# Mutating a nanobody against a HigA family antidote protein

The target is a bacterial addiction module antidote protein of the HigA family.

Target sequence: MTAKRPSKSRVRMSHPGAILRDNFLKTHGLSVYRVAKEIGVPLPRLNDIILAKRGISAEMGVLLARYFGTSEDFFVNLQGDFDRRNAERALKVRLAAIRPVVCRRN

Starting nanobody, numbered sequentially along the chain: EVQLVESGGGLVQPGGSLRLSCAASDYISRFYNIGWYRQAPGKGREFVAAIVGIDLADYADSVKGRFTISRDNSKNTVYLQMNSLRAEDTAVYYCAARERPGTPYKYWGQGTQVTVSS

In silico complex, binder last:
């Protein structure tokens, strides 16, 4: 069903930092300070991710995956999905003008 | 004590589908992780899929796009929908859960056999 009321905020996906904050930190009573200390990263770096000022790098992603017990690429994939969706939205008109290549018989 | 009981395994041809169920004797929302591991003969247990971060799904690369994990809190049950099955998916599938990050998986089911063979 795609007939929901339009809302610009409702069509946006959660930022990876918001997911980290809401689904991993808040639900387990963890502070940004504690996580940064335990995975060995500067507090401002992790805090910027939580505030959506910085994306999750491969390095940060594997540290968070080990800490939270997810698959190795879980957090990097969250970032990649977010970035892909933003690009699709920003390129909507350009994408509509590109025709997929058609594989020809040899 | 918490018990996990798997069901839904069986013999299926390549390309086929099966749906595994894991019934828990307690609320599944109490677990930090709950999901599926598998073990083929002569190999160690490997991760398949889990519910993480409340309602997010985490998958091993080998099953992405073919398997879907889900849950029904009203039935205290976690499901693994397995599509496009391959011979390499043959294994005993275990439901596993833990209460906190950084702790070993404490609760394991008895396993259910999945065999993919022509």
């Amino acid at each position: 069903m795609t007939a929901k009321r339009p809302s610009k905020s409702r069509v946006r996906m959660s930022h990876p930092g918001a997911i980290l904050r809401d689904n991993f930190l808040k639900t387990h009573g963890l502070s940004v300070y504690r996580v940064a200390k335990e995975i060995g990263v500067p507090l401002p770096r992790l805090n910027d991710i939580i505030l959506a000022k910085r994306g999750i790098s491969a390095e940060m992603g594997v540290l968070l995956a080990r800490y939270f017990g997810t698959s190795e690429d879980f957090f990097v994939n969250l970032q990649g999905d977010f970035d892909r969706r933003n690009a699709e939205r920003a390129l909507k008109v350009r994408l509509a003008a590109i025709r997929p290549v058609v594989c020809r018989r040899n | 004590e918490v018990q996990l009981v798997e069901s839904g395994g069986g013999l299926v041809q390549p390309g086929g589908s099966l749906r595994l169920s894991c019934a828990a004797s307690d609320y599944i929302s109490r677990f930090y992780n709950i999901g599926w591991y598998r073990q083929a003969p002569g190999k160690g247990r490997e991760f398949v899929a889990a519910i993480v971060g409340i309602d997010l799904a985490d998958y091993a690369d080998s099953v992405k796009g073919r398997f879907t994990i889900s849950r029904d809190n009203s039935k205290n049950t976690v499901y693994l929908q397995m599509n496009s099955l391959r011979a390499e998916d043959t294994a005993v599938y275990y439901c596993a859960a833990r209460e906190r990050p950084g702790t070993p998986y404490k609760y394991w089911g008895q396993g259910t056999q999945v065999t993919v063979s022509s």

All structures and outcomes here are computed predictions, and none comes from an experiment.

## Step 1: Asp55 to Ser

The binder's Asp55, in CDR2, hydrogen-bonds to target Asn23. With serine in its place, the predicted effect is negative. Serine keeps that bond, so the contacts do not explain the loss.

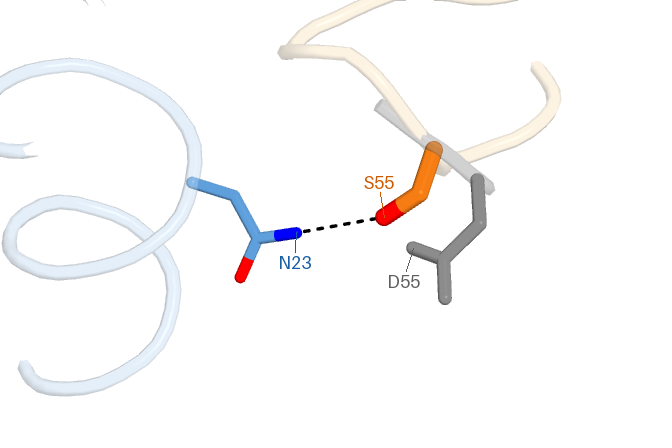
Asp55 to Ser beside target Asn23, with the old side chain gray, the new one orange and the target blue. In every panel, a dashed line is a polar contact in that particular model; the description keeps to bonds found in a majority of the models.

## Step 2: Tyr32 to Ser, Asp58 to Tyr

Tyr32, in CDR1, rests against target His28 and Phe68 and hydrogen-bonds to the Phe68 backbone. Asp58, in CDR2, bonds to the side chain and backbone of target Ser71 and touches Phe74. The predicted effect is strongly negative. No reliable binding mode emerges, perhaps because one mutation removes packing while the other disrupts a polar anchor.

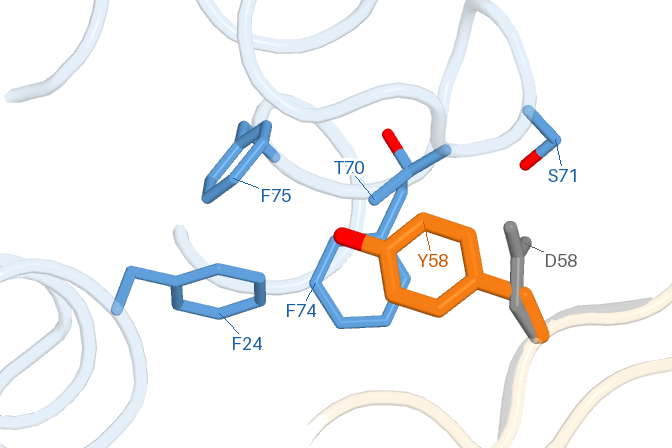
Asp58 to Tyr, overlaid on the template's pose, near target Thr70, Ser71 and Phe74.

## Step 3: Tyr32 to Asn, Ala57 to Trp

Tyr32 again gives up its ring beside target His28 and Phe68, while Ala57, which grazes target Phe74, becomes much larger. Together they have a negative predicted effect. The binder's placement is uncertain, and either lost packing or added bulk could be responsible.

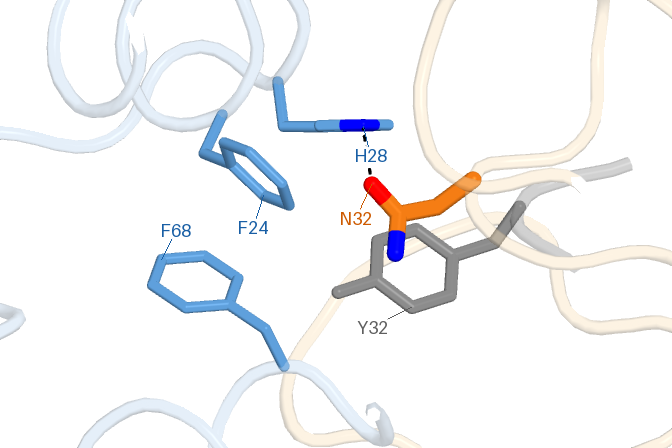
Tyr32 to Asn near target Phe24, His28 and Phe68.

## Step 4: Val52 to Trp, Asp58 to His

Val52, in CDR2, lies against target Thr70 and Phe74, and Asp58 holds target Ser71. Replacing both has a large negative predicted effect. The complex cannot be modelled with confidence, possibly because the two rings crowd a closely fitted surface.

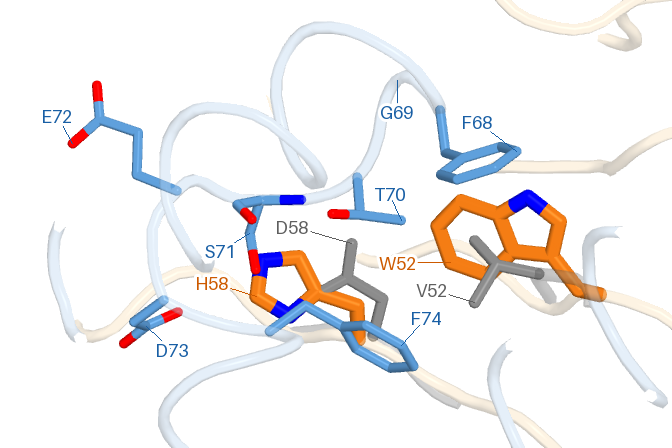
Val52 to Trp and Asp58 to His, overlaid on the template's pose, near target Thr70, Ser71 and Phe74.

## Step 5: Asp58 to Glu

This mutation keeps the charge of the residue bonded to target Ser71 and lengthens it by one methylene. The predicted effect is strongly negative, and no dependable pose remains. Aspartate's short reach probably matters for meeting the serine's hydroxyl and backbone together.

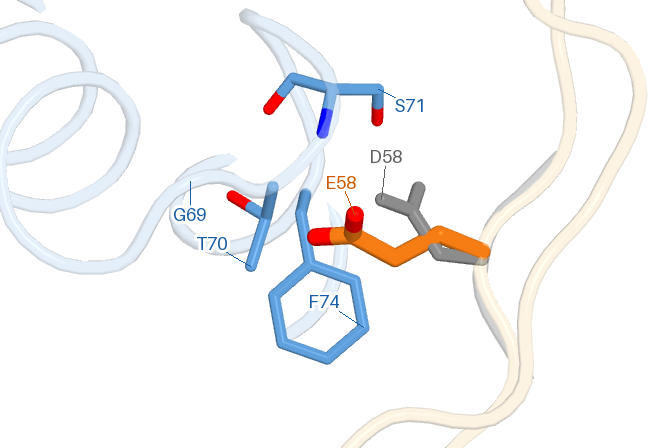
Asp58 to Glu, overlaid on the template's pose, near target Thr70, Ser71 and Phe74.

## Step 6: Val52 to Ile, Ala57 to Tyr, Pro101 to Trp

Val52 contacts target Thr70 and Phe74, Ala57 brushes target Phe74, and Pro101, in CDR3, brushes target Tyr67 and Phe68. Enlarging all three has a sharply negative predicted effect. The binder finds no settled position; crowding is plausible, but cannot be assigned to one site.

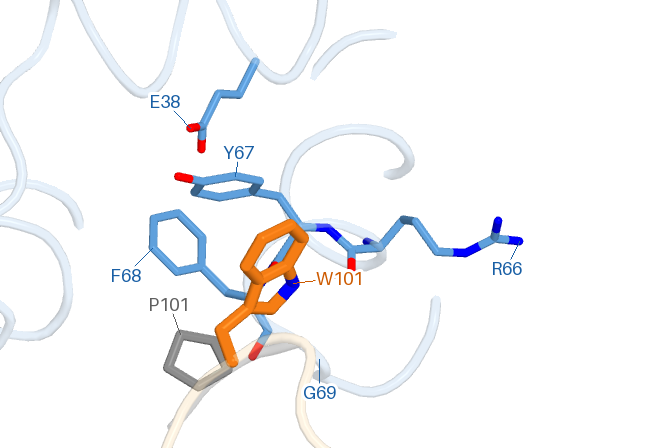
Pro101 to Trp, overlaid on the template's pose, near target Arg66, Tyr67 and Phe68.

## Step 7: Leu56 to Asn

Leu56, in CDR2, nestles against target Asn23, Phe24 and Phe74. For asparagine, the predicted effect is strongly negative, with no trustworthy pose. A polar amide is probably a poor substitute for a hydrocarbon next to two phenyl rings.

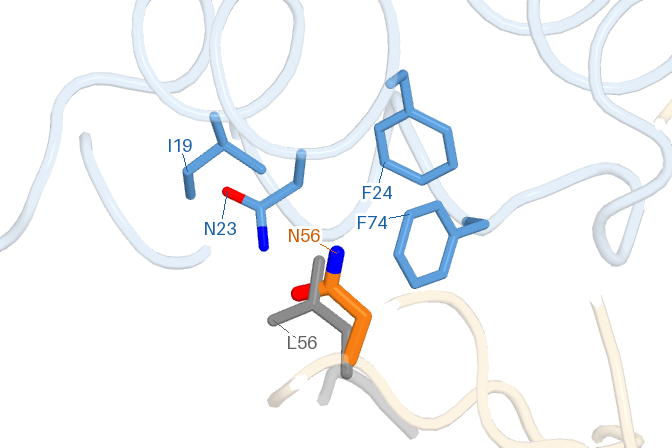
Leu56 to Asn, overlaid on the template's pose, near target Asn23, Phe24 and Phe74.

## Step 8: Ile54 to Ala, Arg98 to Ala

Ile54, in CDR2, leans on target Thr27, and Arg98, in CDR3, hydrogen-bonds to the backbone of target Gly69. The predicted effect is positive, and this variant becomes the template.

Ala54 only skims target Asn23 and Thr27, and Ala98 has no lasting contact. Elsewhere, binder Asn33 gains hydrogen bonds to the backbone of target Phe68 and Gly69, and binder Gly102 bonds backbone to backbone with target Tyr67. Trimming may let the loops settle closer, although neither mutation is tested alone.

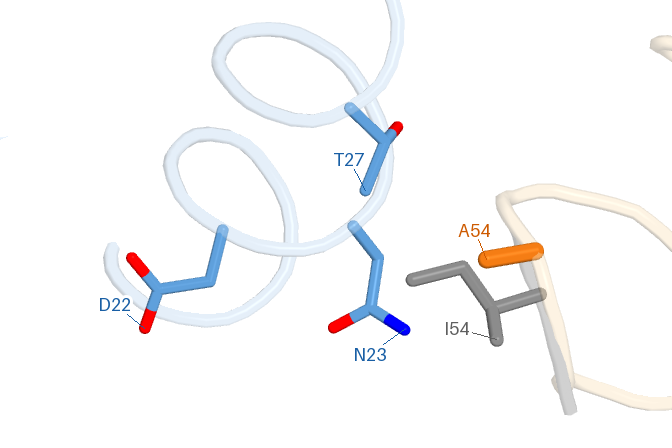
Ile54 to Ala near target Asp22, Asn23 and Thr27.

## Step 9: Leu56 to Gly

Glycine removes the side chain that meets target Asn23, Phe24 and Phe74. The predicted effect is heavily negative, and the pose becomes unreliable. As with asparagine, the likely cause is lost hydrophobic packing.

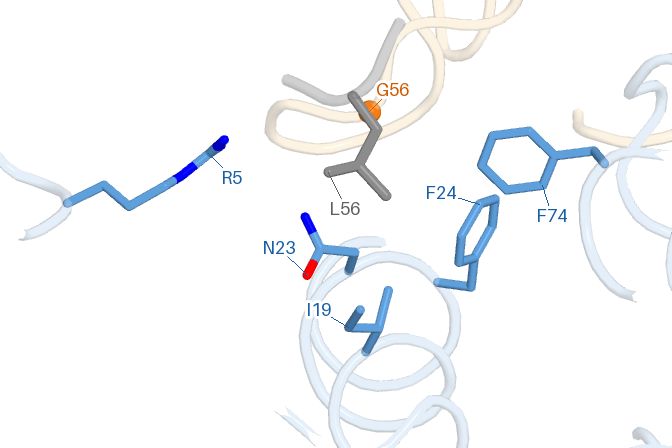
Leu56 to Gly, overlaid on the template's pose, near target Asn23, Phe24 and Phe74.

## Step 10: Ala57 to Gly, Asp58 to Arg, Gly102 to Arg

Ala57 lightly touches target Phe74, Asp58 bonds to target Ser71, and Gly102 pairs with the backbone of target Tyr67. The combination has a large negative predicted effect. The binder adopts a different pose in which none of the three holds a contact. Losing Asp58 may be enough, given step 5.

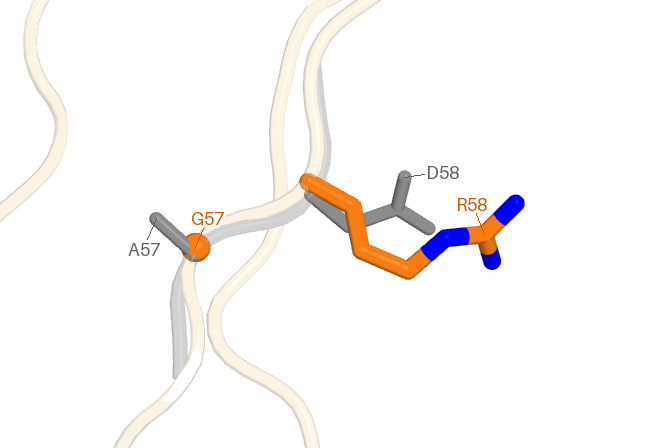
Asp58 to Arg and Ala57 to Gly, with the earlier binder overlaid on the new pose and no target residue near enough to draw.

## Step 11: Tyr32 to Ile

In the current template, Tyr32 sits against target His28 and Phe68 without its original hydrogen bond. Isoleucine has a positive predicted effect and is carried forward.

It keeps both packing partners. Binder Ala54 now presses on target Asn23 and Thr27 and bonds backbone to backbone with Asn23, while binder Gly53 and Asp55 lose their bonds to that residue. A more compact hydrophobic side chain may allow neighbouring CDR2 to reseat.

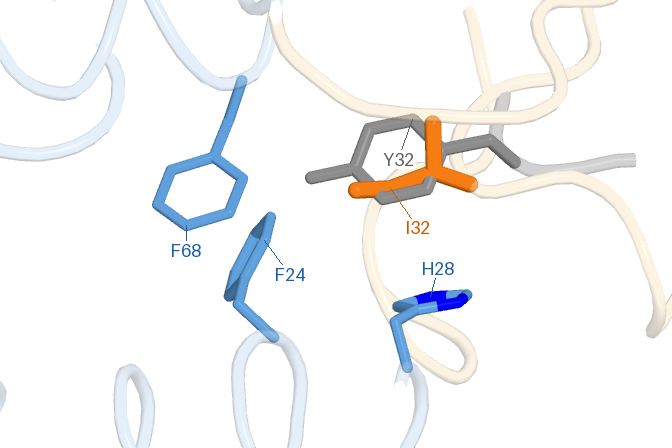
Tyr32 to Ile near target Phe24, His28 and Phe68.

## Step 12: Val52 to Ile, Ala54 to Lys, Glu99 to Pro

Val52 contacts target Phe24, Thr70 and Phe74, Ala54 meets target Asn23 and Thr27, and Glu99, in CDR3, has no regular partner. The predicted effect is strongly negative. The contacts are unchanged and offer no explanation, though proline could strain CDR3.

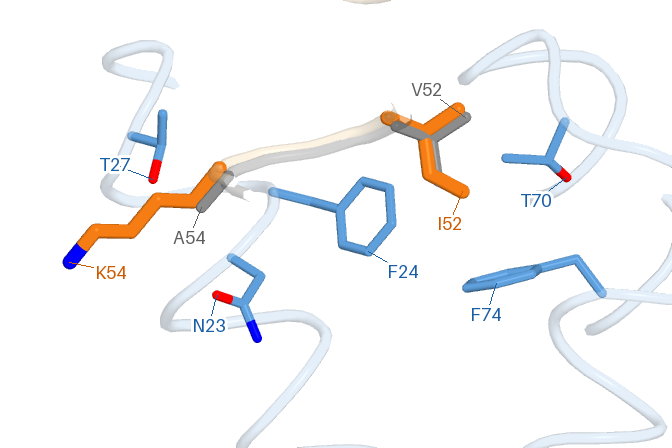
Val52 to Ile and Ala54 to Lys near target Asn23, Phe24, Thr27 and Phe74.

## Step 13: Gly53 to Lys, Ala57 to Pro, Asp58 to Ser

Gly53 skims target Asn23, Phe24 and His28, Ala57 skims target Phe74, and Asp58 bonds to target Ser71. Changing all three gives a strongly negative predicted effect and no credible pose. Losing the carboxylate may be compounded by a distorted CDR2.

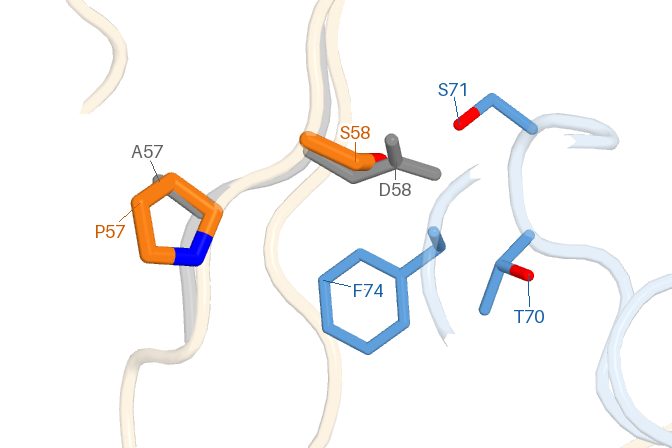
Asp58 to Ser and Ala57 to Pro, overlaid on the template's pose, near target Thr70, Ser71 and Phe74.

## Step 14: Ile32 to Val, Asp55 to Ser, Asp58 to Gly

Ile32 lies against target His28 and Phe68, Asp55 now just reaches target Asn23, and Asp58 grips target Ser71. Shrinking them has a large negative predicted effect. The binding mode is unresolved, and the missing Asp58 side chain is a likely contributor.

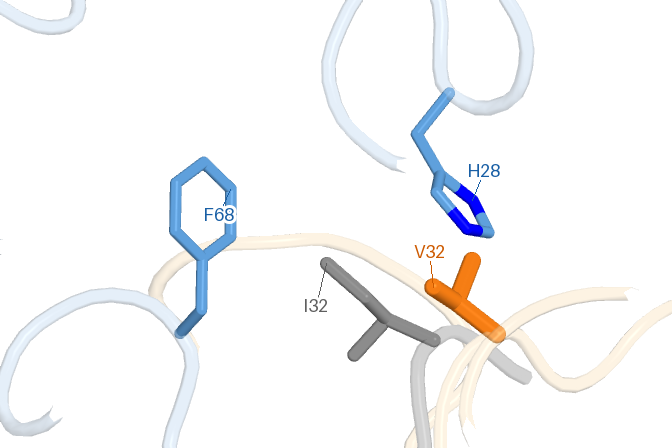
Ile32 to Val, overlaid on the template's pose, near target His28 and Phe68.

## Step 15: Glu99 to Asp

Glu99 makes no persistent contact with the target. The predicted effect of shortening it is neutral, and the template stays as it is. Aspartate also lacks a partner and preserves the charge, which probably accounts for the tolerance.

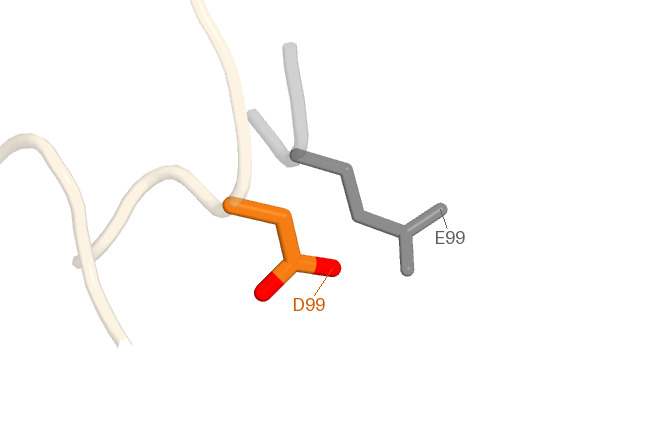
Glu99 to Asp, with no target residue near enough to draw.

## Step 16: Glu99 to Asp, Gly102 to Leu, Pro104 to Gly

Of these CDR3 residues, only Gly102 holds the target, through its backbone bond to Tyr67. The predicted effect is positive, and all three mutations enter the template.

The pose shifts, and Leu102 keeps the bond while adding packing against target Tyr67. Asp99 and Gly104 form no stable contacts. Leucine on an aromatic ring is a plausible source of the gain, but Gly104 could also help by loosening the loop.

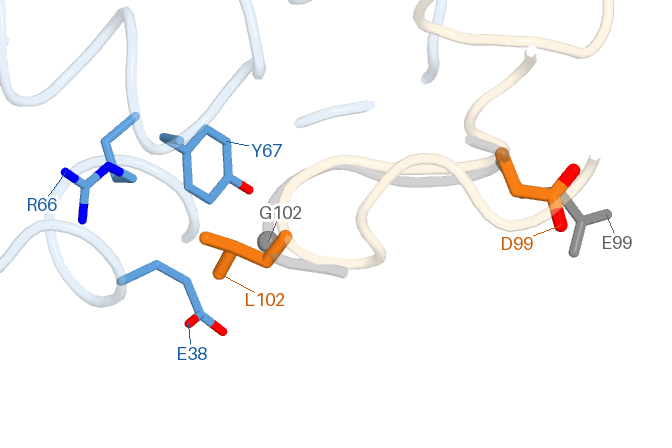
Gly102 to Leu and Glu99 to Asp, with target Glu38, Arg66 and Tyr67.

## Step 17: Val52 to Tyr, Leu56 to Asn, Arg100 to Phe

Val52 and Leu56 share target Phe24 and Phe74, whereas Arg100, in CDR3, has no steady partner. The predicted effect is strongly negative, leaving the binder without a convincing placement. Asn56 was already damaging alone, so little can be inferred about the other two.

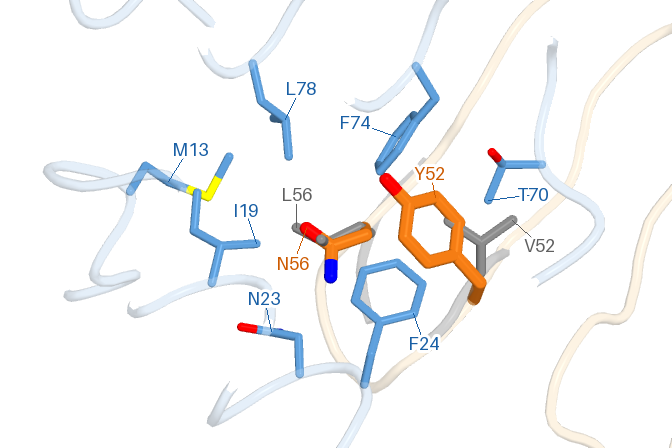
Leu56 to Asn and Val52 to Tyr, overlaid on the template's pose, near target Asn23, Phe24, Thr70 and Phe74.

## Step 18: Ala54 to Leu

Ala54 touches target Asn23 and Thr27 and bonds to the Asn23 backbone. Leucine has a neutral predicted effect and is not retained. The same contacts persist, and binder Asp55 regains its bond to target Asn23. A backbone interaction may make this position fairly tolerant of size.

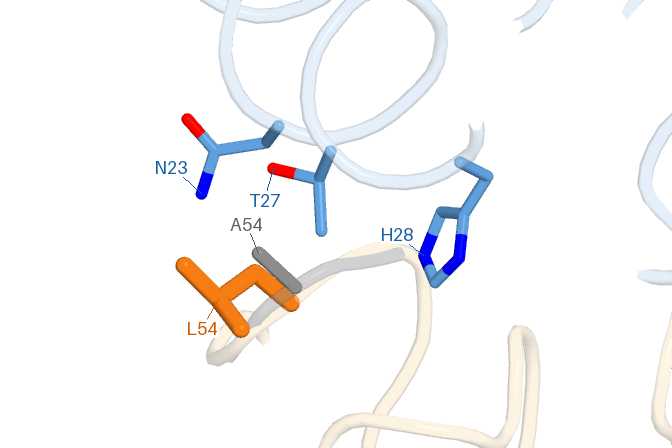
Ala54 to Leu near target Asn23, Thr27 and His28.

## Step 19: Ile32 to Thr, Gly53 to Phe

Ile32 covers target His28 and Phe68, while Gly53 lies just within reach of target Asn23, Phe24 and His28. For this pair, the predicted effect is strongly negative. Phe53 contacts target Phe24, His28 and Phe68, but Thr32 loses Phe68, and binder Ala54 loses its hold on target Asn23 and Thr27. The new ring may wedge CDR2 away, although threonine's share is not isolated.

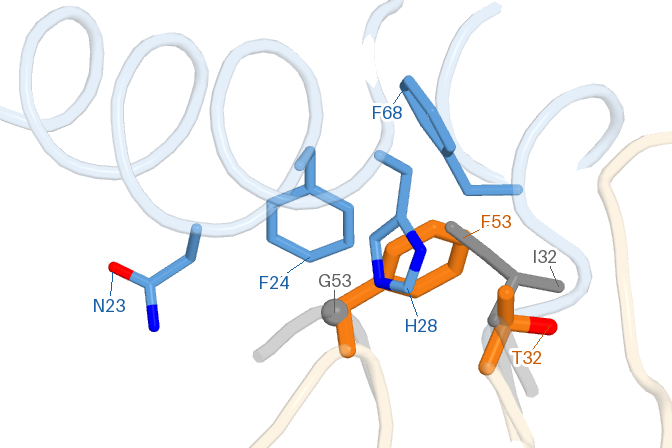
Gly53 to Phe and Ile32 to Thr near target Asn23, Phe24, His28 and Phe68.

## The resulting design

The best design is the template from step 16, which carries Ile32, Ala54, Ala98, Asp99, Leu102 and Gly104. Its predicted binding is far better than that of the starting nanobody, and its interface is modelled with confidence.

Final sequence: EVQLVESGGGLVQPGGSLRLSCAASDYISRFINIGWYRQAPGKGREFVAAIVGADLADYADSVKGRFTISRDNSKNTVYLQMNSLRAEDTAVYYCAAADRPLTGYKYWGQGTQVTVSS

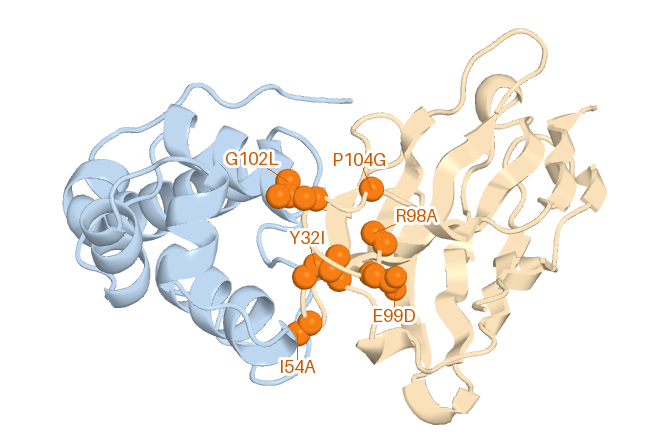
The final complex, with the target pale blue, the binder pale orange and side chains that differ from the start as orange spheres.

## What this target asks of a binder

The predictions favor aliphatic side chains against the target's aromatic residues: Val52 and Leu56 on target Phe24 and Phe74, Ile32 on target His28 and Phe68, and Leu102 on target Tyr67. Binder Pro101 adds packing on target Leu30, Tyr67 and Phe68. Single mutations support Leu56 and Ile32 most directly.

They also favor short polar groups and backbone pairing. Binder Asp58 anchors target Ser71, Asn33 bonds to the backbone of target Phe68 and Gly69, and the backbones of positions 54 and 102 pair with target Asn23 and Tyr67. Position 54 accepts alanine or leucine, and position 99 either acidic residue.

The clearest changes to avoid are replacing Asp58, even with glutamate, and putting asparagine or glycine at position 56. Serine at 55 is also unfavorable in the starting design. Larger residues at 52, 53 and 57 appear only in combinations with negative predicted effects, so the case against each is weaker.